Biochemist: The target is a thioredoxin-dependent peroxiredoxin from a Bacteroidota bacterium: MSTKLKPGDIAPDFELFDQNLNKFRLGDLINDKPVVIFFYPKDETKICTKEACCFRDKYDEFIKHGVEVIGISCDSVESHQIFSDKHKLPYRILSDREGSVKDAYGVSKVLGIIKGRETFVVNKEGKIIKIYRDAFSGEEHVEQALEALN

The starting design is a 91-residue minibinder: GLERQARRTAYTIRMARLIMRKGLPKLRASRADFLHIRRNRGNYTRQELRDARELFLEYRDMYRTLYAAYFRQRRVLAYLNRRGGLNVPIN

Co-folded model of the target and the binder:
């Protein structure tokens, strides 16, 4: 029996360190602001770089909606710092070294062979209102997230 | 048993096909961009050419991985159906 998350579900809470060693806890944003969470496979690959840079290039639109944008991968804090600095990412990217948050969100390898790429839009009540899953897309994740906020 | 394995194999084949269908346009577009830039490199930086090449190769490697898995699983399903006296379809 699969327990994949779906729109309407409560987003699992978590606490992770960002690229500057500051703690991020999803629960702290409940009743404050919506959150866009994008899980990506690995810092510095070209598809992941396109995705991250597209979120950066559209960042002002997310801020206009009062939305927090965060990226999550299993890379180290140090890798995230380098990746973030190199590409001037204005949002937080969180280090899920153990993969426990990825697992809690049901982000798994597609068919056990292709690393998953999934974006969750969480409203300020903590409910998931959009899930977009596409291992091949970078830019579409951003478009789908913005669509869910309008 | 063999029927459960065959059903699981059929599901994997169907999902691989769907994912390949979504990925093929990305592969084609990235290949076209790379070839265009390579053919017109006087209009592009070396970094732009390198980035286009690497993006194409990433999509190609992902697609080739799915392609290999798709055909491997089709052969596995055919074997399971024959061995188990089954007729589990892909559809």
């Amino acid at each position: 029996m699969s327990t994949k998350l779906k729109p309407g579900d409560i987003a699992p809470d978590f606490e992770l360190f960002d690229q500057n060693l500051n703690k991020f806890r999803l629960g702290d944003l409940i009743n404050d602001k919506p959150v866009v969470i994008f899980f990506y496979p690995k810092d510095e690959t070209k598809i992941c770089t396109k995705e991250a840079c597209c979120f950066r290039d559209k960042y002002d639109e997310f801020i206009k909606h009062g939305v927090e944008v965060i990226g999550i991968s299993c890379d180290s804090v140090e890798s995230h710092q380098i990746f973030s600095d190199k590409h001037k990412l204005p949002y937080r990217i969180l280090s899920d070294r153990e993969g426990s948050v990825k697992d809690a969100y049901g982000v798994s390898k597609v068919l056990g062979i292709i690393k998953g790429r999934e974006t969750f839009v969480v409203n300020k009540e903590g409910k998931i209102i959009k899930i977009y899953r596409d291992a091949f897309s970078g830019e579409e994740h951003v478009e789908q997230a913005l669509e869910a906020l309008n | 048993g063999l029927e459960r394995q065959a059903r699981r194999t059929a599901y994997t084949i169907r999902m691989a096909r769907l994912i390949m269908r979504k990925g093929l346009p990305k592969l084609r577009a990235s290949r076209a961009d790379f070839l265009h830039i390579r053919r017109n490199r006087g209009n592009y930086t070396r970094q732009e050419l390198r980035d286009a090449r690497e993006l194409f190769l990433e999509y190609r490697d992902m697609y080739r991985t799915l392609y290999a898995a798709y055909f491997r699983q089709r052969r596995v399903l055919a074997y399971l159906n024959r061995r188990g006296g089954l007729n589990v379809p892909i559809n």

Where do they meet?

Structural biologist: Two binder helices cover a hydrophobic patch formed by the target's Ile47 and its loop residues Val110, Leu111, Ile113, Ile114, Ala135 and Phe136. Alongside, acidic binder residues face target Lys46. All structures and outcomes here are computed, not measured, with each effect drawn from comparing predicted interfaces.

Biochemist: In the binder, Ile19 contacts target Val110, Leu111 and Phe136, and Met62 contacts target Ile114, Ala135 and Phe136. Is Ile19Tyr/Met62Phe predicted to strengthen or weaken binding?

Structural biologist: Predicted to weaken it greatly. No reliable bound arrangement emerges, so contacts cannot explain why.

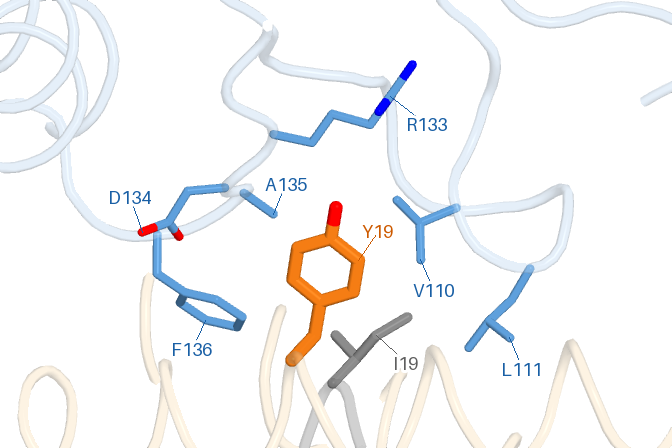
Ile19Tyr near target Val110, Leu111 and Phe136, with the old side chain gray, the new one orange and target residues blue. The close-ups each come from a single predicted structure, whose polar contacts are dashed; the text goes by what most predictions agree on, which may be fewer bonds.

Biochemist: Glu54 forms a salt bridge with target Lys46. How would you characterise Glu54Asp/Met62Phe?

Structural biologist: Predicted binding is severely impaired, with no dependable placement. The shorter aspartate might reach the lysine less easily, but its effect isn't isolated.

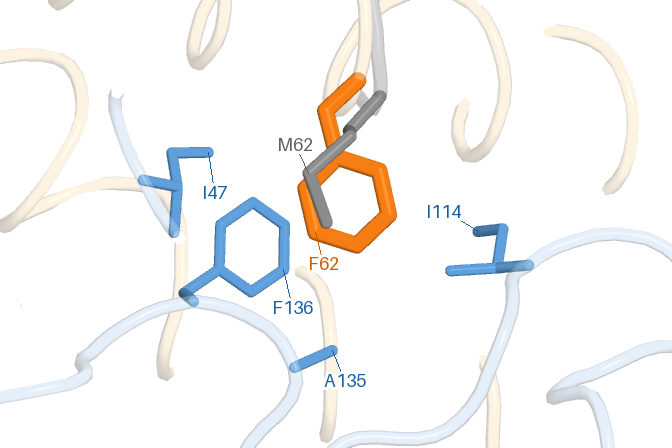
Met62Phe with target Ile47, Ile114, Ala135 and Phe136.

Biochemist: Gln73 has no lasting target contact. Is Met62Phe/Gln73Lys likely to hurt?

Structural biologist: Yes, it likely hurts badly, again leaving the complex uncertain. These mutants share Met62Phe, which suggests it is poorly tolerated in the starting context.

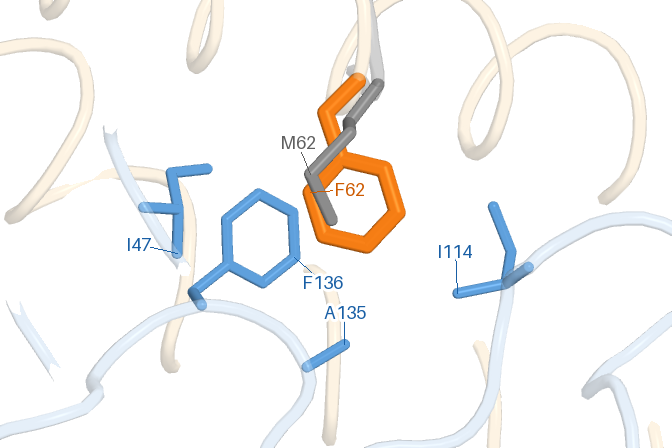
Met62Phe beside target Ile47, Ile114 and Phe136.

Biochemist: Ala16 grazes target Leu111. Glu58 lies against target Thr45, Lys46 and Ile47, hydrogen-bonding to the backbone of Lys46 and Ile47. Is Ala16Met/Glu58Gln harmful or helpful?

Structural biologist: Harmful, as modelled. Met16 rests on Leu111 and binder Met62 gains Ile47, but Gln58, while keeping the hydrogen bonds, stops packing against Thr45 and Lys46. A negative charge may suit that spot better.

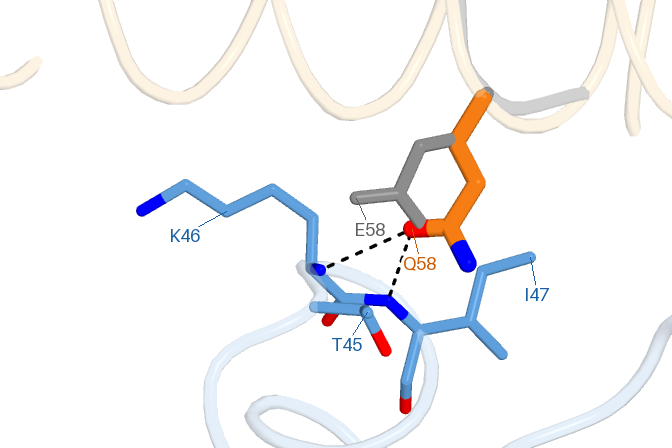
Glu58Gln with target Thr45, Lys46 and Ile47.

Biochemist: Gly23 only brushes target Phe136, as Ala69 does target Ile113. Should Gly23Val/Ala69Phe strengthen or weaken binding?

Structural biologist: It is predicted to strengthen it, and becomes the working design. Val23 meets Phe136, and Phe69 covers target Leu111 and Ile113. The added hydrophobic burial probably outweighs losses elsewhere: binder Leu55 and Glu58 stop packing against target Ile47, and binder Tyr59 against Phe136.

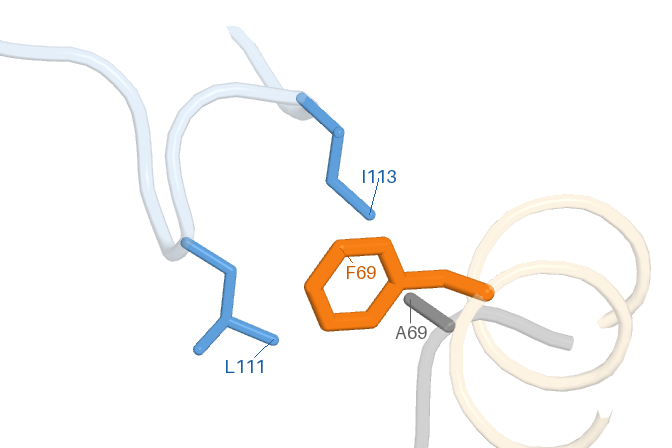
Ala69Phe with target Leu111 and Ile113.

Biochemist: Glu58 still bonds to the target backbone, and Phe69 has those hydrophobic neighbours. Characterise Glu58Lys/Phe69Tyr.

Structural biologist: Computed binding is sharply impaired, without a trustworthy complex. Lys58 may repel target Lys46, and tyrosine's hydroxyl may be costly to bury.

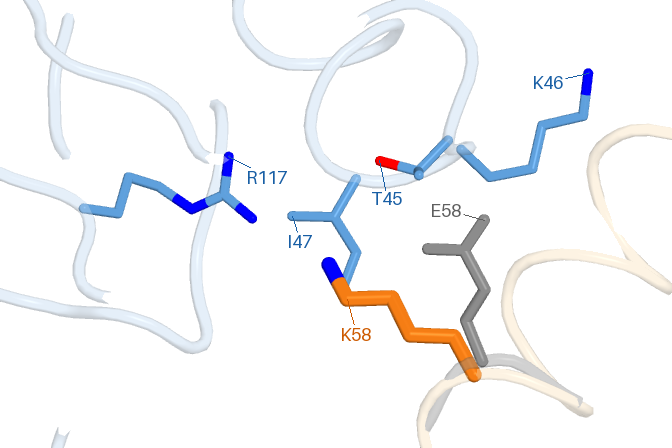
Glu58Lys, laid onto the earlier design's pose, with target Thr45, Lys46, Ile47 and Arg117.

Biochemist: Asp51 also forms a salt bridge with target Lys46. Would Asp51Phe/Phe69Leu hurt the interaction?

Structural biologist: Yes, that is the prediction. Phe51 trades the bridge for packing against target Lys46, Thr49 and Lys50, while Leu69 retains target Leu111 and Ile113. Either the lost charge or the smaller side chain at 69 could be responsible.

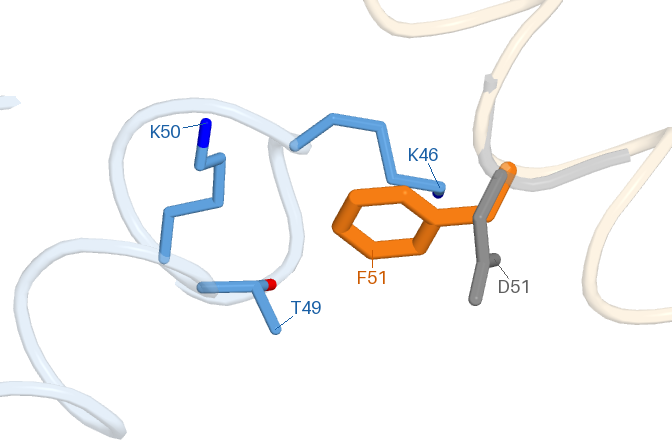
Asp51Phe with target Lys46, Thr49 and Lys50.

Biochemist: Ala16Val/Asp51Met changes the same aspartate and the alanine beside target Leu111. Harmful or helpful?

Structural biologist: Very harmful in the prediction, which cannot place the binder securely. Removing the salt bridge is a plausible cause, though valine is also a poorer helix former than alanine.

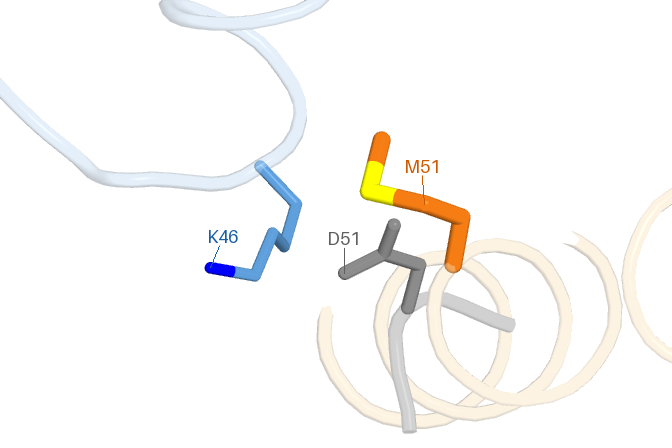
Asp51Met with target Lys46.

Biochemist: Leu55 leans on target Lys46 and Lys50, and Phe69 on target Leu111 and Ile113. Does Leu55Val/Phe69Gln strengthen or weaken binding?

Structural biologist: It is expected to weaken it greatly. There is no convincing complex to inspect, but valine shortens the reach, and polar glutamine seems ill suited to hydrophobic neighbours.

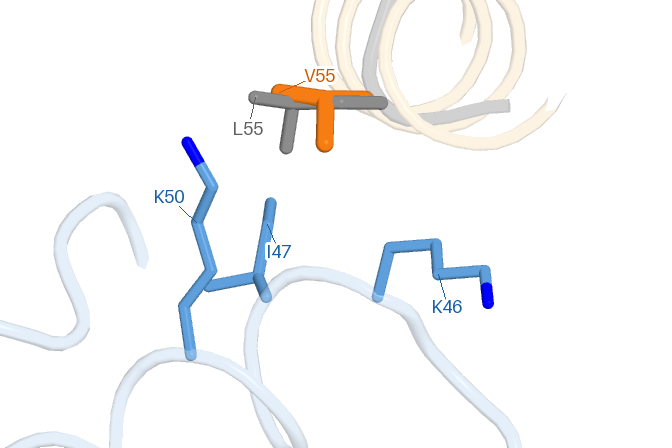
Leu55Val with target Lys46, Ile47 and Lys50.

Biochemist: Lys26 lies against target Phe136, and Glu54 pairs with target Lys46. What is the outcome of Lys26Glu/Glu54Leu?

Structural biologist: Heavily impaired binding, as computed. Glu26 touches target Ser137 instead of Phe136, and Leu54 contacts Lys46 without a salt bridge. Those losses apparently outweigh packing regained elsewhere.

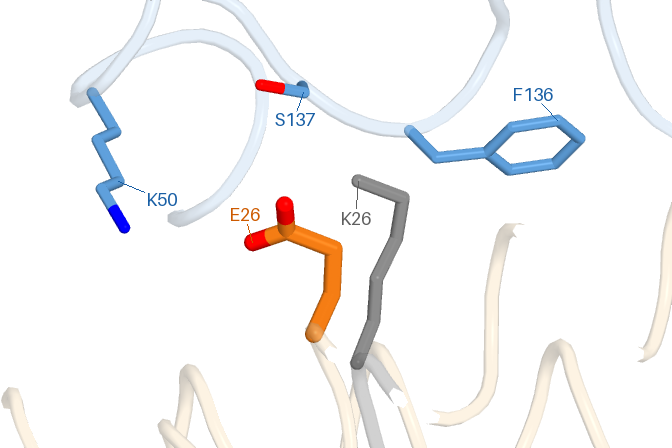
Lys26Glu with target Lys50, Phe136 and Ser137.

Biochemist: Lys26Tyr/Phe69Val replaces that binder lysine and the ring over target Leu111 and Ile113. Is it likely to hurt?

Structural biologist: Yes, the predicted loss is large. Tyr26 contacts target Phe136 and Ser137, but Val69 no longer reaches Leu111. Valine may be too small to span that loop.

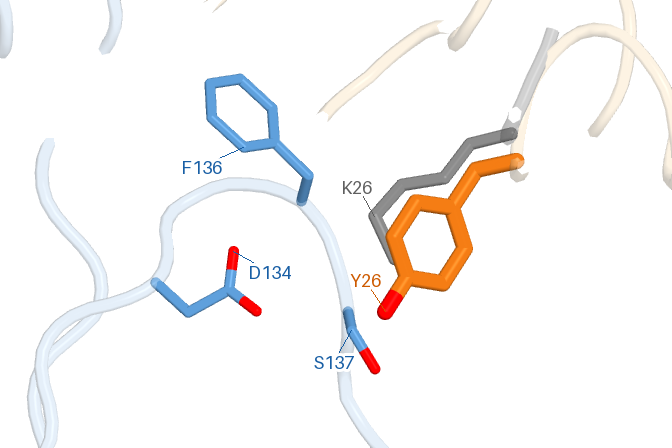
Lys26Tyr with target Asp134, Phe136 and Ser137.

Biochemist: Ile19 still touches target Val110, Leu111 and Phe136, while Pro25 makes no consistent contact. Is Ile19Tyr/Pro25Gly harmful or helpful?

Structural biologist: Helpful, as modelled, and this is now the working design. Tyr19 keeps the same partners and Gly25 gains none, so the contacts don't explain it. Removing proline might relax the first helix.

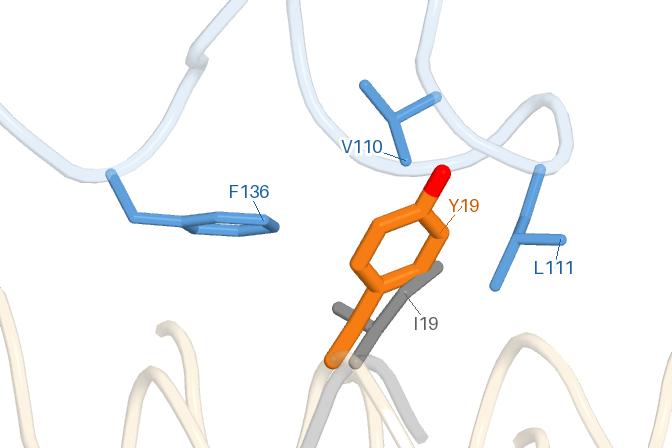
Ile19Tyr with target Val110, Leu111 and Phe136.

Biochemist: Tyr19 has those partners, and Met62 now touches only target Phe136. Should Tyr19Thr/Met62Phe strengthen or weaken binding?

Structural biologist: It is predicted to strengthen it, so both mutations join the working design. Thr19 keeps only Phe136, while Phe62 spans target Ile47, Ile114 and Phe136. Binder Glu58, Tyr59 and Leu66 gain packing, though Thr65 loses it. Given the earlier Met62Phe mutants, context seems decisive: the smaller residue at 19, or the intervening mutations, may accommodate the ring.

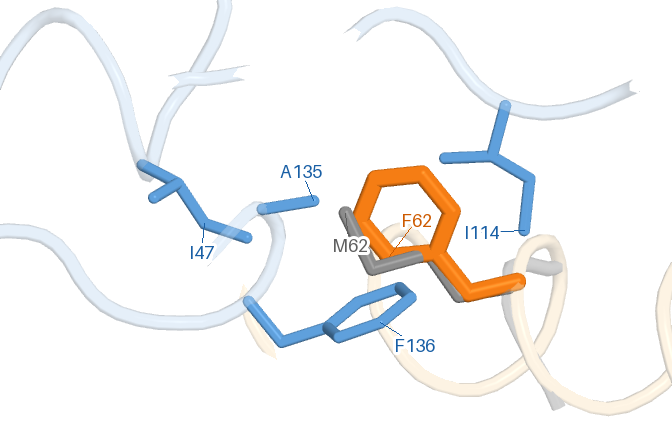
Met62Phe among target Ile47, Ile114, Ala135 and Phe136.

Biochemist: Like Phe62, Tyr59 contacts target Ile47 and Phe136, and it hydrogen-bonds to the latter's backbone. Characterise Tyr59Arg/Phe62Ala.

Structural biologist: Predicted binding is much impaired. Arg59 keeps only the hydrogen bond, and Ala62 touches only Phe136. The hydrophobic centre is probably hollowed out, and a new salt bridge from binder Lys26 to target Asp134 doesn't compensate.

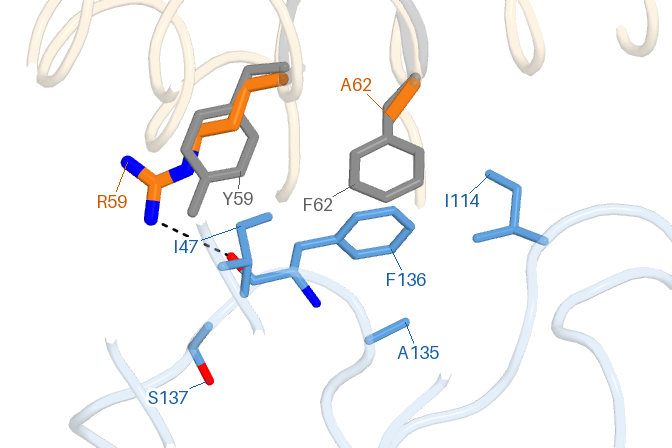
Tyr59Arg/Phe62Ala with target Ile47, Ile114 and Phe136.

Biochemist: Val23 sits against target Phe136, and Glu54 bridges to target Lys46. Would Val23Lys/Glu54Gln hurt?

Structural biologist: Yes, it likely hurts severely, and no clear binding mode is predicted. Putting a charge beside Phe136 and neutralising a partner of Lys46 could both contribute.

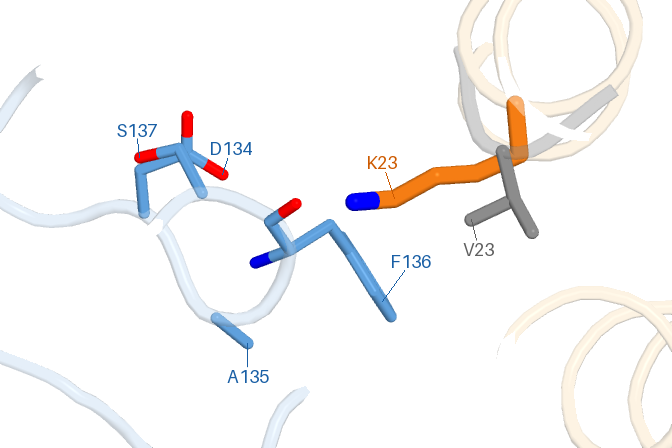
Val23Lys, laid onto the earlier design's pose, with target Asp134, Ala135, Phe136 and Ser137.

Biochemist: Which design is best overall?

Structural biologist: The one carrying Ile19Thr/Gly23Val/Pro25Gly/Met62Phe/Ala69Phe, with a confidently modelled interface and far better predicted binding than the start: GLERQARRTAYTIRMARLTMRKVLGKLRASRADFLHIRRNRGNYTRQELRDARELFLEYRDFYRTLYAFYFRQRRVLAYLNRRGGLNVPIN

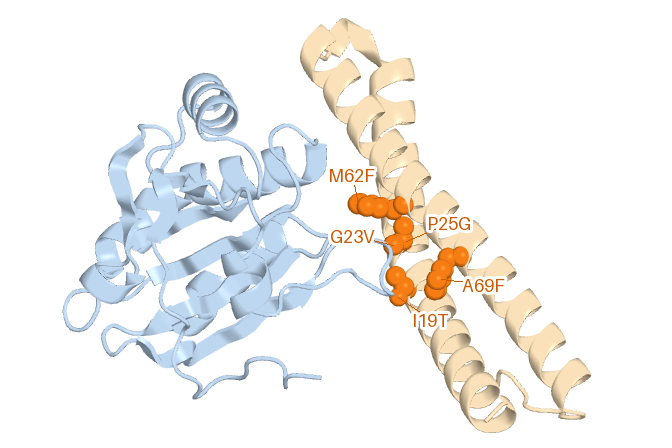
The final complex, with the target pale blue, the binder pale orange and side chains that differ from the start as orange spheres.

Biochemist: What does this target want from a binder?

Structural biologist: The predictions favor a hydrophobic centre with an acidic edge. Aromatic binder residues Tyr59 and Phe62 span target Ile47 and Phe136, while binder Thr19, Val23 and Lys26 also press against Phe136. Binder Leu66 and Phe69 cover target Leu111, Ile113 and Ile114. At the edge, binder Asp51 and Glu54 pair with target Lys46, Leu55 rests against it, and Glu58 hydrogen-bonds to target Thr45 and the adjoining backbone. Binder Lys22 adds a salt bridge to target Asp134.

The predictions disfavor removing those acids, shrinking the aromatics or making them polar, and putting lysine at 23 or glutamate at 26. Phenylalanine at 62 appears to need suitable surroundings. Since the mutations came in pairs, each single-position preference remains an inference.